Engineer: The target is a DUF4259 domain-containing protein from Planctomycetes bacterium Pan216, possibly just one domain of it.

Target sequence: MGTWGVENFENDDALDWVLDLEKAKDESVLVEAFDQFEKGDEEDPAGAGDCALAAAEVVAALKGNPPEDCPEEVSTWIKGRPAPPTAIVEQARRVTQQILEKSETRDLWAESEYFDAWQKTIGDLLQRLE

Starting binder, an 81-residue miniprotein: NPSVYFNEEAARRLIDFFKKNPEYFGFYRSLKKLLELAERGFDEKVRRRLKRAKEALRELIKEAGISEDSELYRLIMEFIQ

This is the structural model for those sequences.
């Protein structure tokens, strides 16, 4: 699981953030990740993007549209929880779209040979957030 | 304990190698961030990321068939041992 990849839980930032998710009692942990990305993170902007994408995947999963390889910890946290409020879904879509279009996360992937695959991963997430 | 031991010098050599070899972009990002965090303190977060990095590098050797004669193999073994 520590192996690098284009899926949104295949990085250390996301996996560390899942530890925060496991301790959270409600959806505020998701909004906090979105807010952190939107306000800007001068110390670790790509890491803020990584956490925001992980939070967006949780929103998609709460809608009934989890990723193929959803971590068990995420599946456990989601069980029995209501569908996300419309405002949170809208924020997740807005943040995900911004990361895809213009972000430090995008710029890093654009330097790699995996940019096309990453773009498809993000596009799939956007579709699952509809 | 090899999973908690952090050979910082070996990490820096791996980072330099991965920077020059863009197919390892994810490992470059992971190790660079690990080094930055470790400079601020060797806490539970750093230990967790170190353990993940070592496991990922062991899997890289196995899955990609990294030759025991290669510079990359030597650099990885210096870091994970």
């Amino acid at each position: 699981m520590g192996t690098w990849g284009v899926e949104n839980f295949e990085n250390d930032d996301a996996l560390d953030w899942v530890l925060d998710l496991e301790k959270a009692k409600d959806e505020s942990v998701l909004v906090e990740a979105f807010d952190q990305f939107e306000k800007g993170d001068e110390e670790d902007p790509a890491g803020a993007g990584d956490c925001a994408l992980a939070a967006a995947e949780v929103v998609a999963a709460l809608k009934g549209n989890p990723p193929e390889d959803c971590p068990e910890e995420v599946s456990t946290w989601i069980k029995g929880r209501p569908a996300p409020p419309t405002a949170i879904v809208e924020q997740a879509r807005r943040v995900t779209q911004q990361i895809l279009e213009k972000s430090e996360t995008r710029d890093l992937w654009a330097e790699s040979e995996y940019f096309d695959a990453w773009q498809k991963t993000i596009g799939d997430l956007l579709q699952r957030l509809e | 304990n090899p999973s908690v031991y952090f050979n910082e010098e070996a990490a820096r050599r791996l980072i330099d190698f991965f920077k020059k070899n863009p197919e390892y972009f994810g490992f470059y990002r992971s190790l660079k961030k690990l080094l930055e965090l470790a400079e601020r303190g060797f806490d539970e977060k750093v230990r967790r990321r170190l353990k993940r990095a070592k496991e990922a590098l062991r899997e890289l050797i196995k899955e990609a068939g990294i030759s025991e004669d290669s510079e990359l193999y030597r650099l990885i073994m210096e870091f994970i041992q």

What is the site like?

Analyst: It has an acidic stretch, including the target's helical Asp12, Asp13 and Asp16 and loop residues Glu43 and Asp44, alongside nonpolar side chains such as Trp4, Leu108, Trp109 and Tyr114. The binder meets it with helices 2 and 3. All structures and binding outcomes here are computed predictions, not measurements.

Engineer: What does E23F/K33S/R48K do to the binder?

Analyst: The modelled interaction gets much weaker, with no reliable pose. Binder Lys33 had salt bridges to target Asp13 and Asp44, which serine cannot make, and Arg48 paired with target Asp16. Lost charge pairing is a plausible cause, though the substitutions aren't separated.

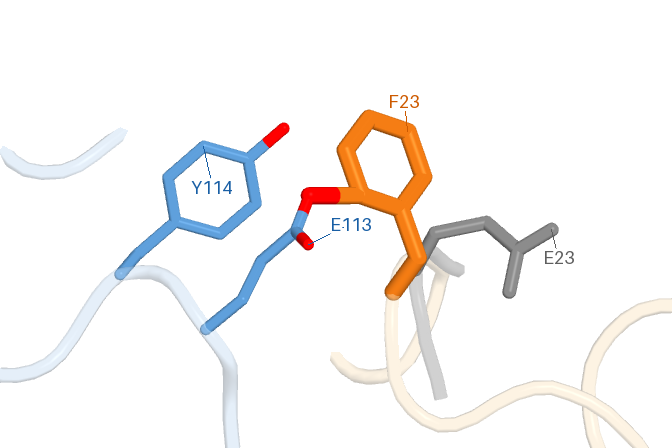
E23F near target Glu113 and Tyr114, with the old side chain gray, the new one orange and target residues blue. Only one of the repeated predictions is pictured each time, with dashes for its possible hydrogen bonds; some don't hold up in repeat predictions, and the text doesn't count them.

Engineer: And E23Q/R29Q/S30D?

Analyst: A predicted loss. Binder position 29 gives up its salt bridge to target Asp50. Ser30 hydrogen-bonded to target Asp12, whereas Asp30 contacts target Met1 and the Gly2 backbone in a shifted pose. Adding negative charge near an acidic surface may be unfavorable.

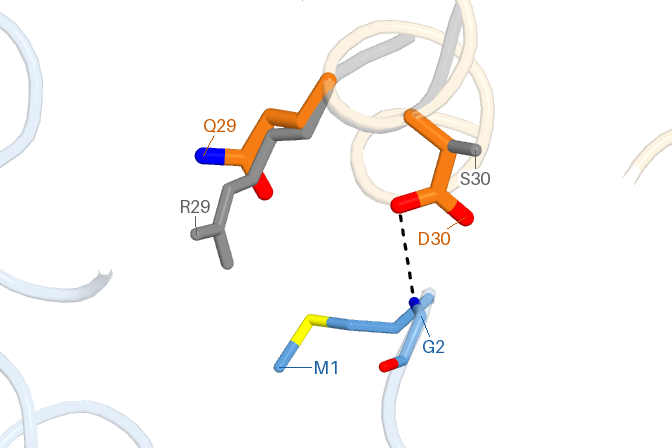
S30D and R29Q near target Met1 and Gly2, with the old binder laid onto the new pose.

Engineer: What about E59M alone?

Analyst: The modelled interaction weakens. Neither side chain at this helix 3 position keeps steady contact with the target, so the contacts don't explain it.

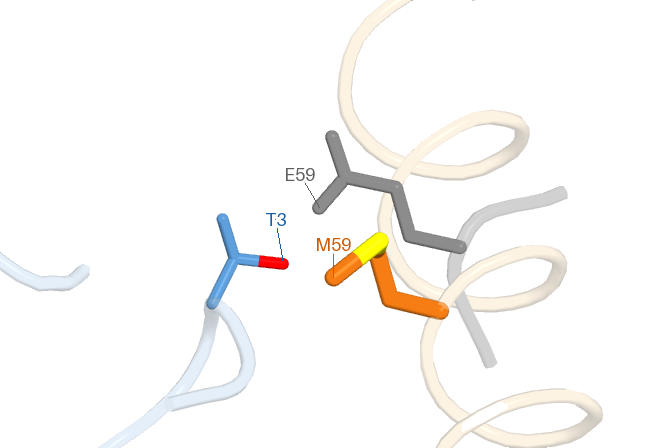
E59M near target Thr3.

Engineer: How does F27M fare?

Analyst: It is a predicted loss. Both side chains, on helix 2, only graze target Trp4. A rigid ring may suit the spot better than flexible methionine, but the contacts show no difference.

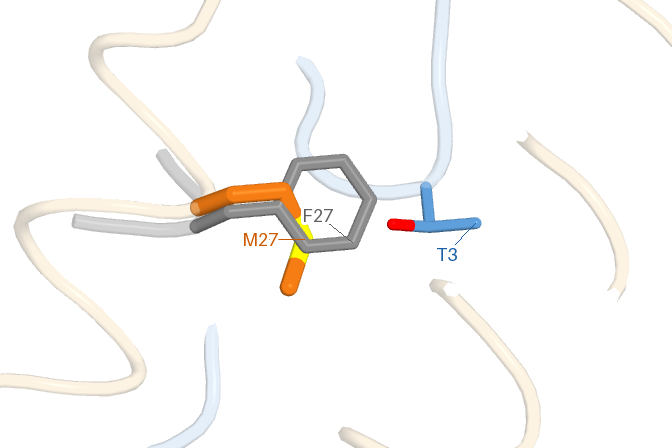
F27M near target Thr3.

Engineer: What happens with F25T/R29M/R52E?

Analyst: A large predicted loss, and no dependable pose. The mutant removes the binder ring that rested on target Leu108 and Ser112, and the charge that paired with Asp50. It also replaces Arg52, partner of target Asp12 and Asp16, with a charge they should repel. Any of these could contribute.

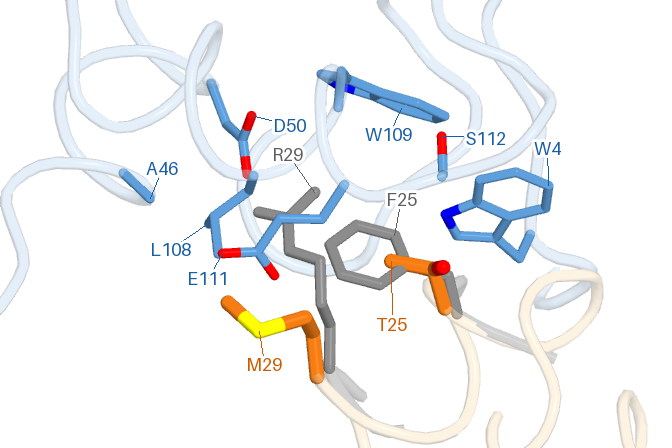
F25T and R29M laid onto the earlier design's pose, near target Trp4, Asp50, Leu108, Trp109 and Ser112.

Engineer: And S30Q?

Analyst: The modelled interaction gets stronger. Glutamine keeps a hydrogen bond to target Asp12 and reaches far enough to lie against Trp4 and Asn11, while binder Leu31 also meets Trp4. Extra packing with the polar contact preserved is the likely benefit. This becomes the incumbent.

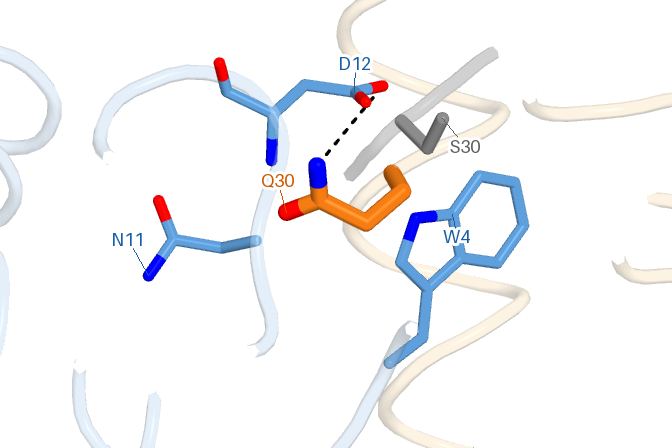
S30Q with target Trp4, Asn11 and Asp12.

Engineer: What does G26P do on that background?

Analyst: It brings a large predicted gain. Glycine in helix 2 hardly reached target Trp4, but proline nestles against Trp4, Gly5, Trp109 and Tyr114. Its compact ring probably fills an aromatic hollow and may stiffen the backbone. Although binder Leu31 loses its Trp4 contact, the incumbent now carries S30Q/G26P.

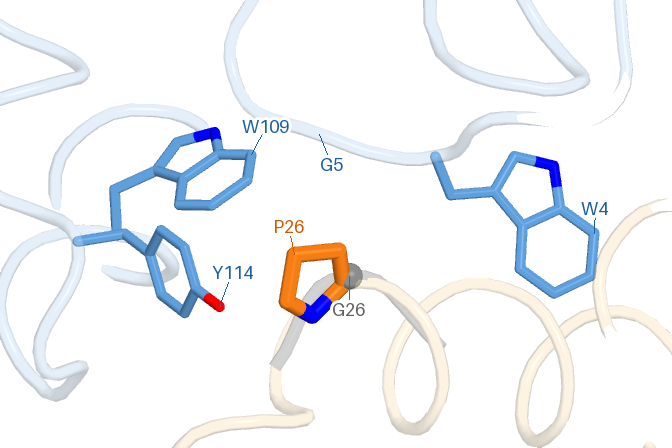
G26P with target Trp4, Gly5, Trp109 and Tyr114.

Engineer: How about P22Y/Q30T/R52N?

Analyst: The modelled interaction is far weaker, and the pose is uncertain. Binder Pro22 had touched target Glu113. Threonine lacks Gln30's reach, and asparagine cannot replace Arg52's salt bridges to target Asp12 and Asp16, so there are several suspects.

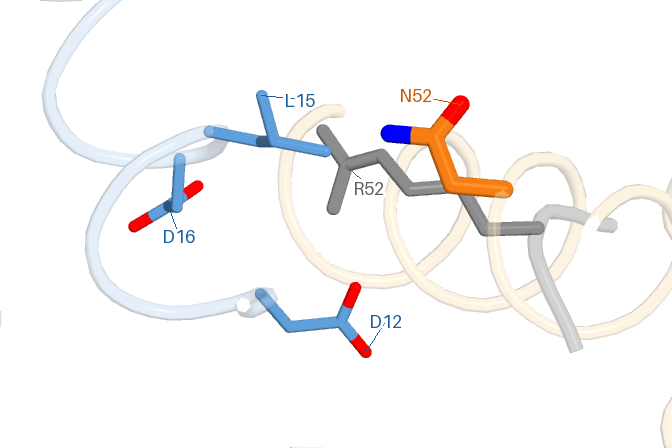
R52N with target Asp12, Leu15 and Asp16.

Engineer: And P26R/R29L/E59D?

Analyst: A large predicted loss, again without a trustworthy pose. Long, charged arginine seems a poor fit for the hollow that binder Pro26 occupied. However, Leu29 also cannot pair with target Asp50, and position 59, which brushed target Gly2, changes too.

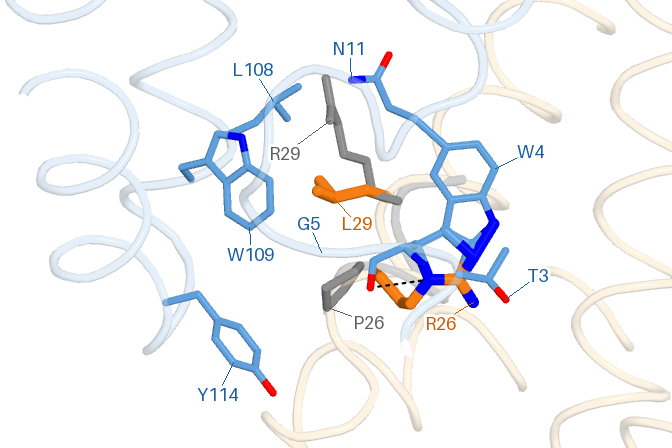
P26R and R29L near target Trp4, Gly5, Leu108, Trp109 and Tyr114.

Engineer: What comes of E23K/Q30S/A56N?

Analyst: The modelled interaction gets weaker. Binder Ser30 touches target Trp4 but loses the Asn11 packing and the hydrogen bond to the Asp12 backbone. Lys23 keeps a backbone bond to target Tyr114, and Asn56 still meets Trp4. Undoing the earlier gain at position 30 is a likely contributor.

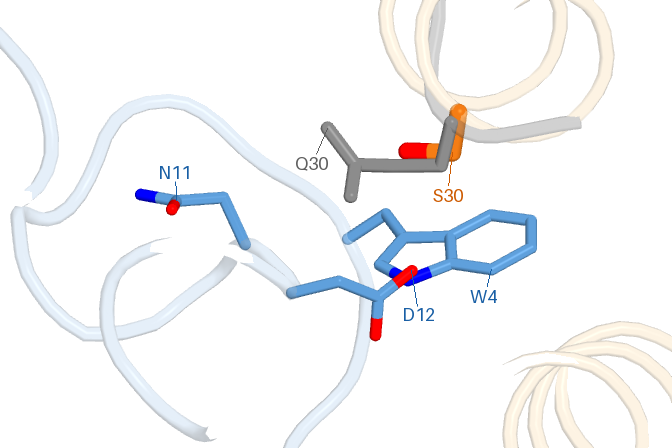
Q30S with target Trp4, Asn11 and Asp12.

Engineer: What about E23F/R29M/R52H?

Analyst: That is a predicted loss. Binder His52 touches target Trp4 and hydrogen-bonds to Asp12, but lacks arginine's salt bridges. Met29 gives up target Asp50 while packing against Leu108 and Trp109, and Phe23 keeps the backbone bond. The new packing apparently doesn't repay the lost charge pairs.

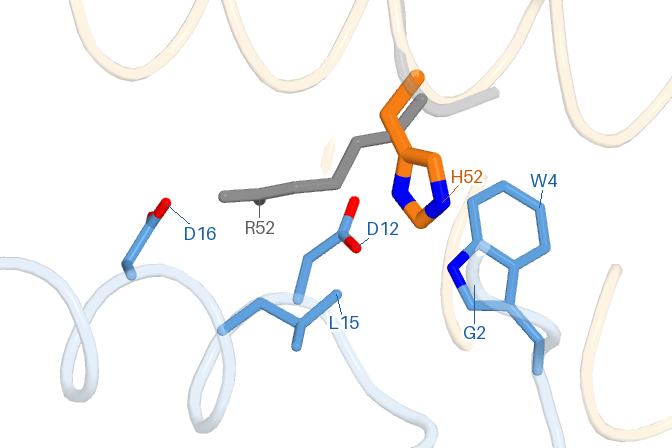
R52H with target Trp4, Asp12, Leu15 and Asp16.

Engineer: And E23I by itself?

Analyst: The modelled interaction is essentially unchanged, so the incumbent stays. This binder loop residue bonds to target Tyr114 through the backbone, which isoleucine does equally well. Binder Pro22 loses contact with target Glu113 at no evident cost.

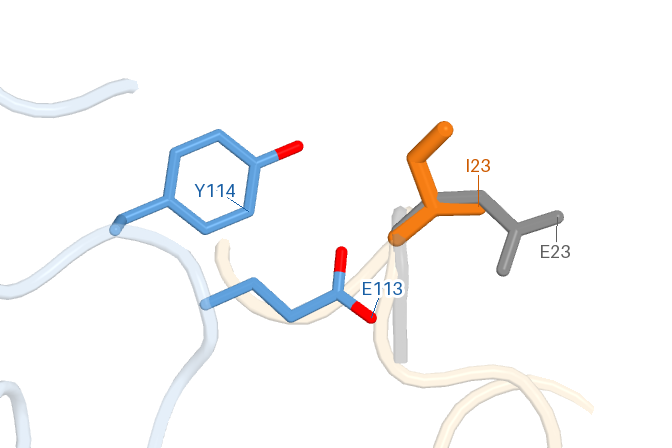
E23I with target Glu113 and Tyr114.

Engineer: How does F25M/A53V/E59K do?

Analyst: It gives a large predicted loss. Binder Met25 keeps target Leu108, Trp109 and Ser112 but misses Tyr114, and Pro26 slips away from target Gly5. Val53 still meets target Trp4, while Lys59 only skims Met1 and Gly2. Losing the ring or crowding Trp4 could each disturb the fit.

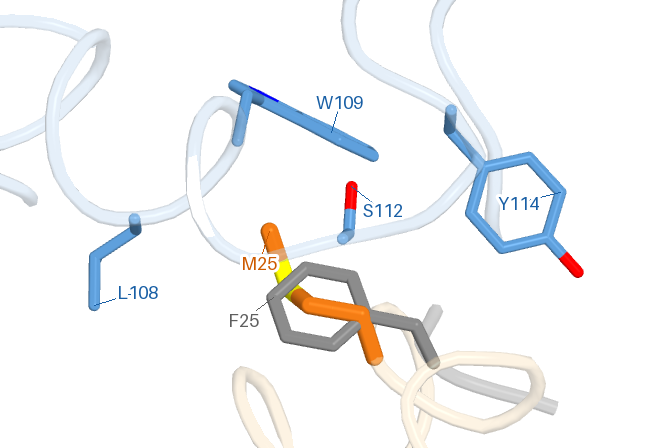
F25M with target Leu108, Trp109, Ser112 and Tyr114.

Engineer: What about E23S/P26V/R48A?

Analyst: The modelled interaction weakens. Binder Val26 keeps proline's partners and Ser23 adds a hydrogen bond to target Glu113, but Ala48 loses arginine's salt bridge to target Asp16 and its packing on Leu19. That, or valine's different shape, may outweigh a new bridge from binder Lys45 to target Asp20.

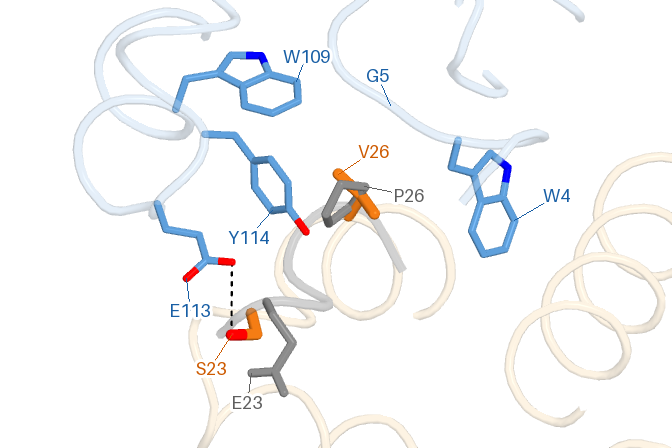
P26V and E23S with target Trp4, Gly5, Trp109, Glu113 and Tyr114.

Engineer: And F27Y/R48V/A53G?

Analyst: The result is a predicted loss. Binder Tyr27 lies against target Trp4 as phenylalanine does in the incumbent. Val48 has no lasting target contact, and Gly53, without alanine's methyl group, scarcely reaches Trp4. Those vacated contacts are the likelier causes.

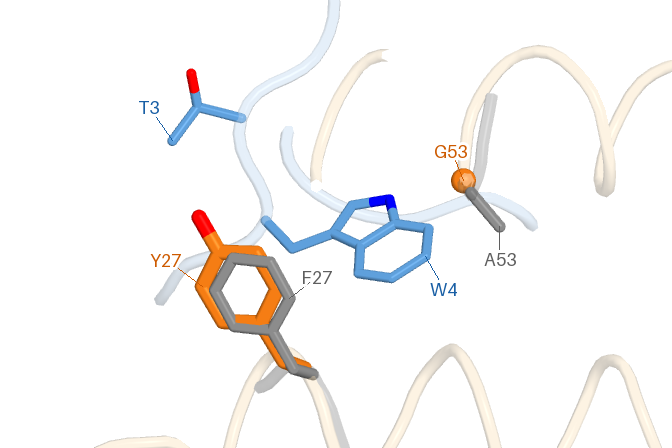
F27Y and A53G near target Thr3 and Trp4.

Engineer: What does A11L/F27Y/R29Q do?

Analyst: The modelled interaction gets stronger, making this the incumbent. Binder Tyr27 stays on target Trp4, and Leu31 regains contact there. Gln29 gives up the bridge to target Asp50 and only brushes Leu108, while position 11, in helix 1, has no steady target contact before or after. No single substitution can take the credit, but the Asp50 bridge appears dispensable here.

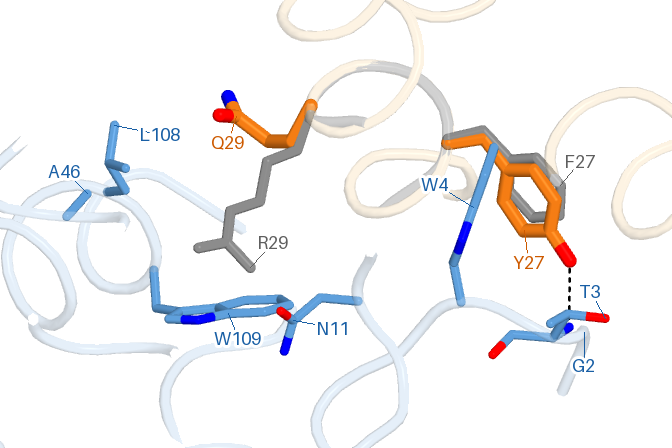
R29Q and F27Y near target Trp4, Asn11, Leu108 and Trp109.

Engineer: From there, what about E23K/R48K/A53L?

Analyst: A large predicted loss. Binder Lys48 keeps the positive charge yet loses the bridge to target Asp16 and most contact with Leu19. Bulkier Leu53 still meets target Trp4, but binder Leu31 no longer does, which may signal crowding. Lys23 keeps the backbone bond to target Tyr114 but not to Glu113.

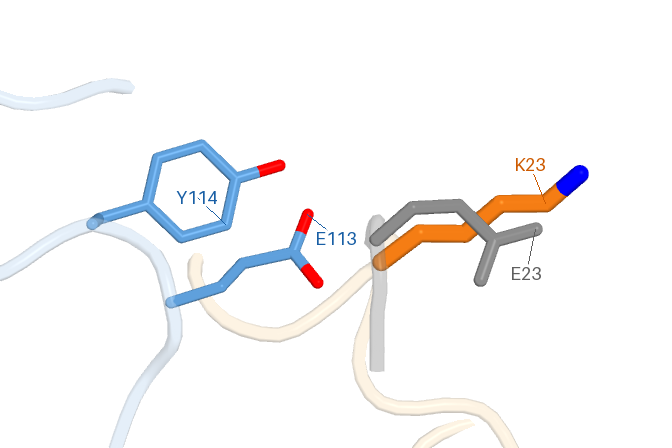
E23K with target Glu113 and Tyr114.

Engineer: And E23Q alone?

Analyst: There is no appreciable predicted change, and the incumbent stays. Glutamine removes a negative charge close to target Glu113 but loses the backbone bond to that residue, keeping the one to Tyr114. The effects may cancel, or both may be minor.

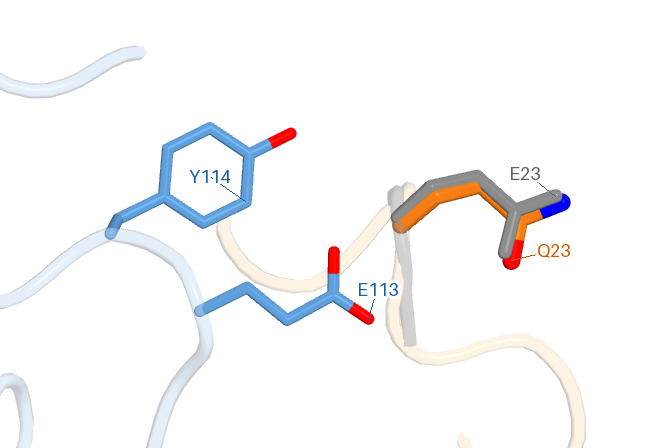
E23Q with target Glu113 and Tyr114.

Engineer: What happens with E23A/P26N/A56K?

Analyst: The modelled interaction gets much weaker. Binder Asn26 hydrogen-bonds to the target's Trp4 backbone and touches Tyr114, but leaves Gly5 and Trp109. Lys56 loses target Thr3, and Ala23 the bond to Glu113. Binder Phe25 also loses target Trp109 and Tyr114, and Arg52 its Asp16 bridge, suggesting that disruption spreads beyond the substituted positions.

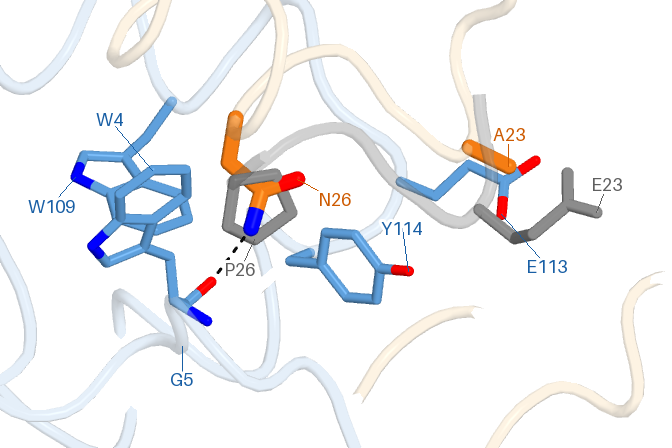
P26N and E23A with target Trp4, Gly5, Trp109, Glu113 and Tyr114.

Engineer: Which design comes out best overall?

Analyst: The one carrying A11L/G26P/F27Y/R29Q/S30Q, a large predicted gain over the start, with a confidently modelled interface.

Its sequence: NPSVYFNEEALRRLIDFFKKNPEYFPYYQQLKKLLELAERGFDEKVRRRLKRAKEALRELIKEAGISEDSELYRLIMEFIQ

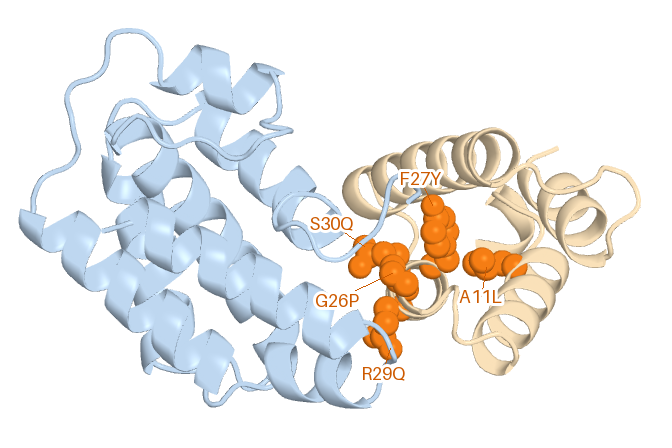
The whole final complex, with the target pale blue, the binder pale orange and side chains that differ from the start as orange spheres.

Engineer: So what does this target want from a binder?

Analyst: The predictions favor close packing around its aromatic residues. Binder Pro26 sits against target Trp4, Trp109 and Tyr114, and Gln30 combines packing with a hydrogen bond to Asp12. These have the clearest support, since each brings a predicted gain alone. Rings at binder positions 25 and 27, Leu31, and small alanines at 53 and 56 complete that surface.

They also favor positive charge facing the acidic stretch: binder Lys33 for target Asp13 and Asp44, Arg40 for Glu43, and Arg48, Arg49 and Arg52 around Asp12, Asp13 and Asp16. Binder position 23 tolerates different side chains, and 29 need not be charged.

The modelled results argue against methionine at binder position 27 or 59. They also discourage replacing Phe25, Pro26, Arg48 or Arg52, shortening Gln30, or resizing Ala53 or Ala56, though most of that evidence comes from combined substitutions.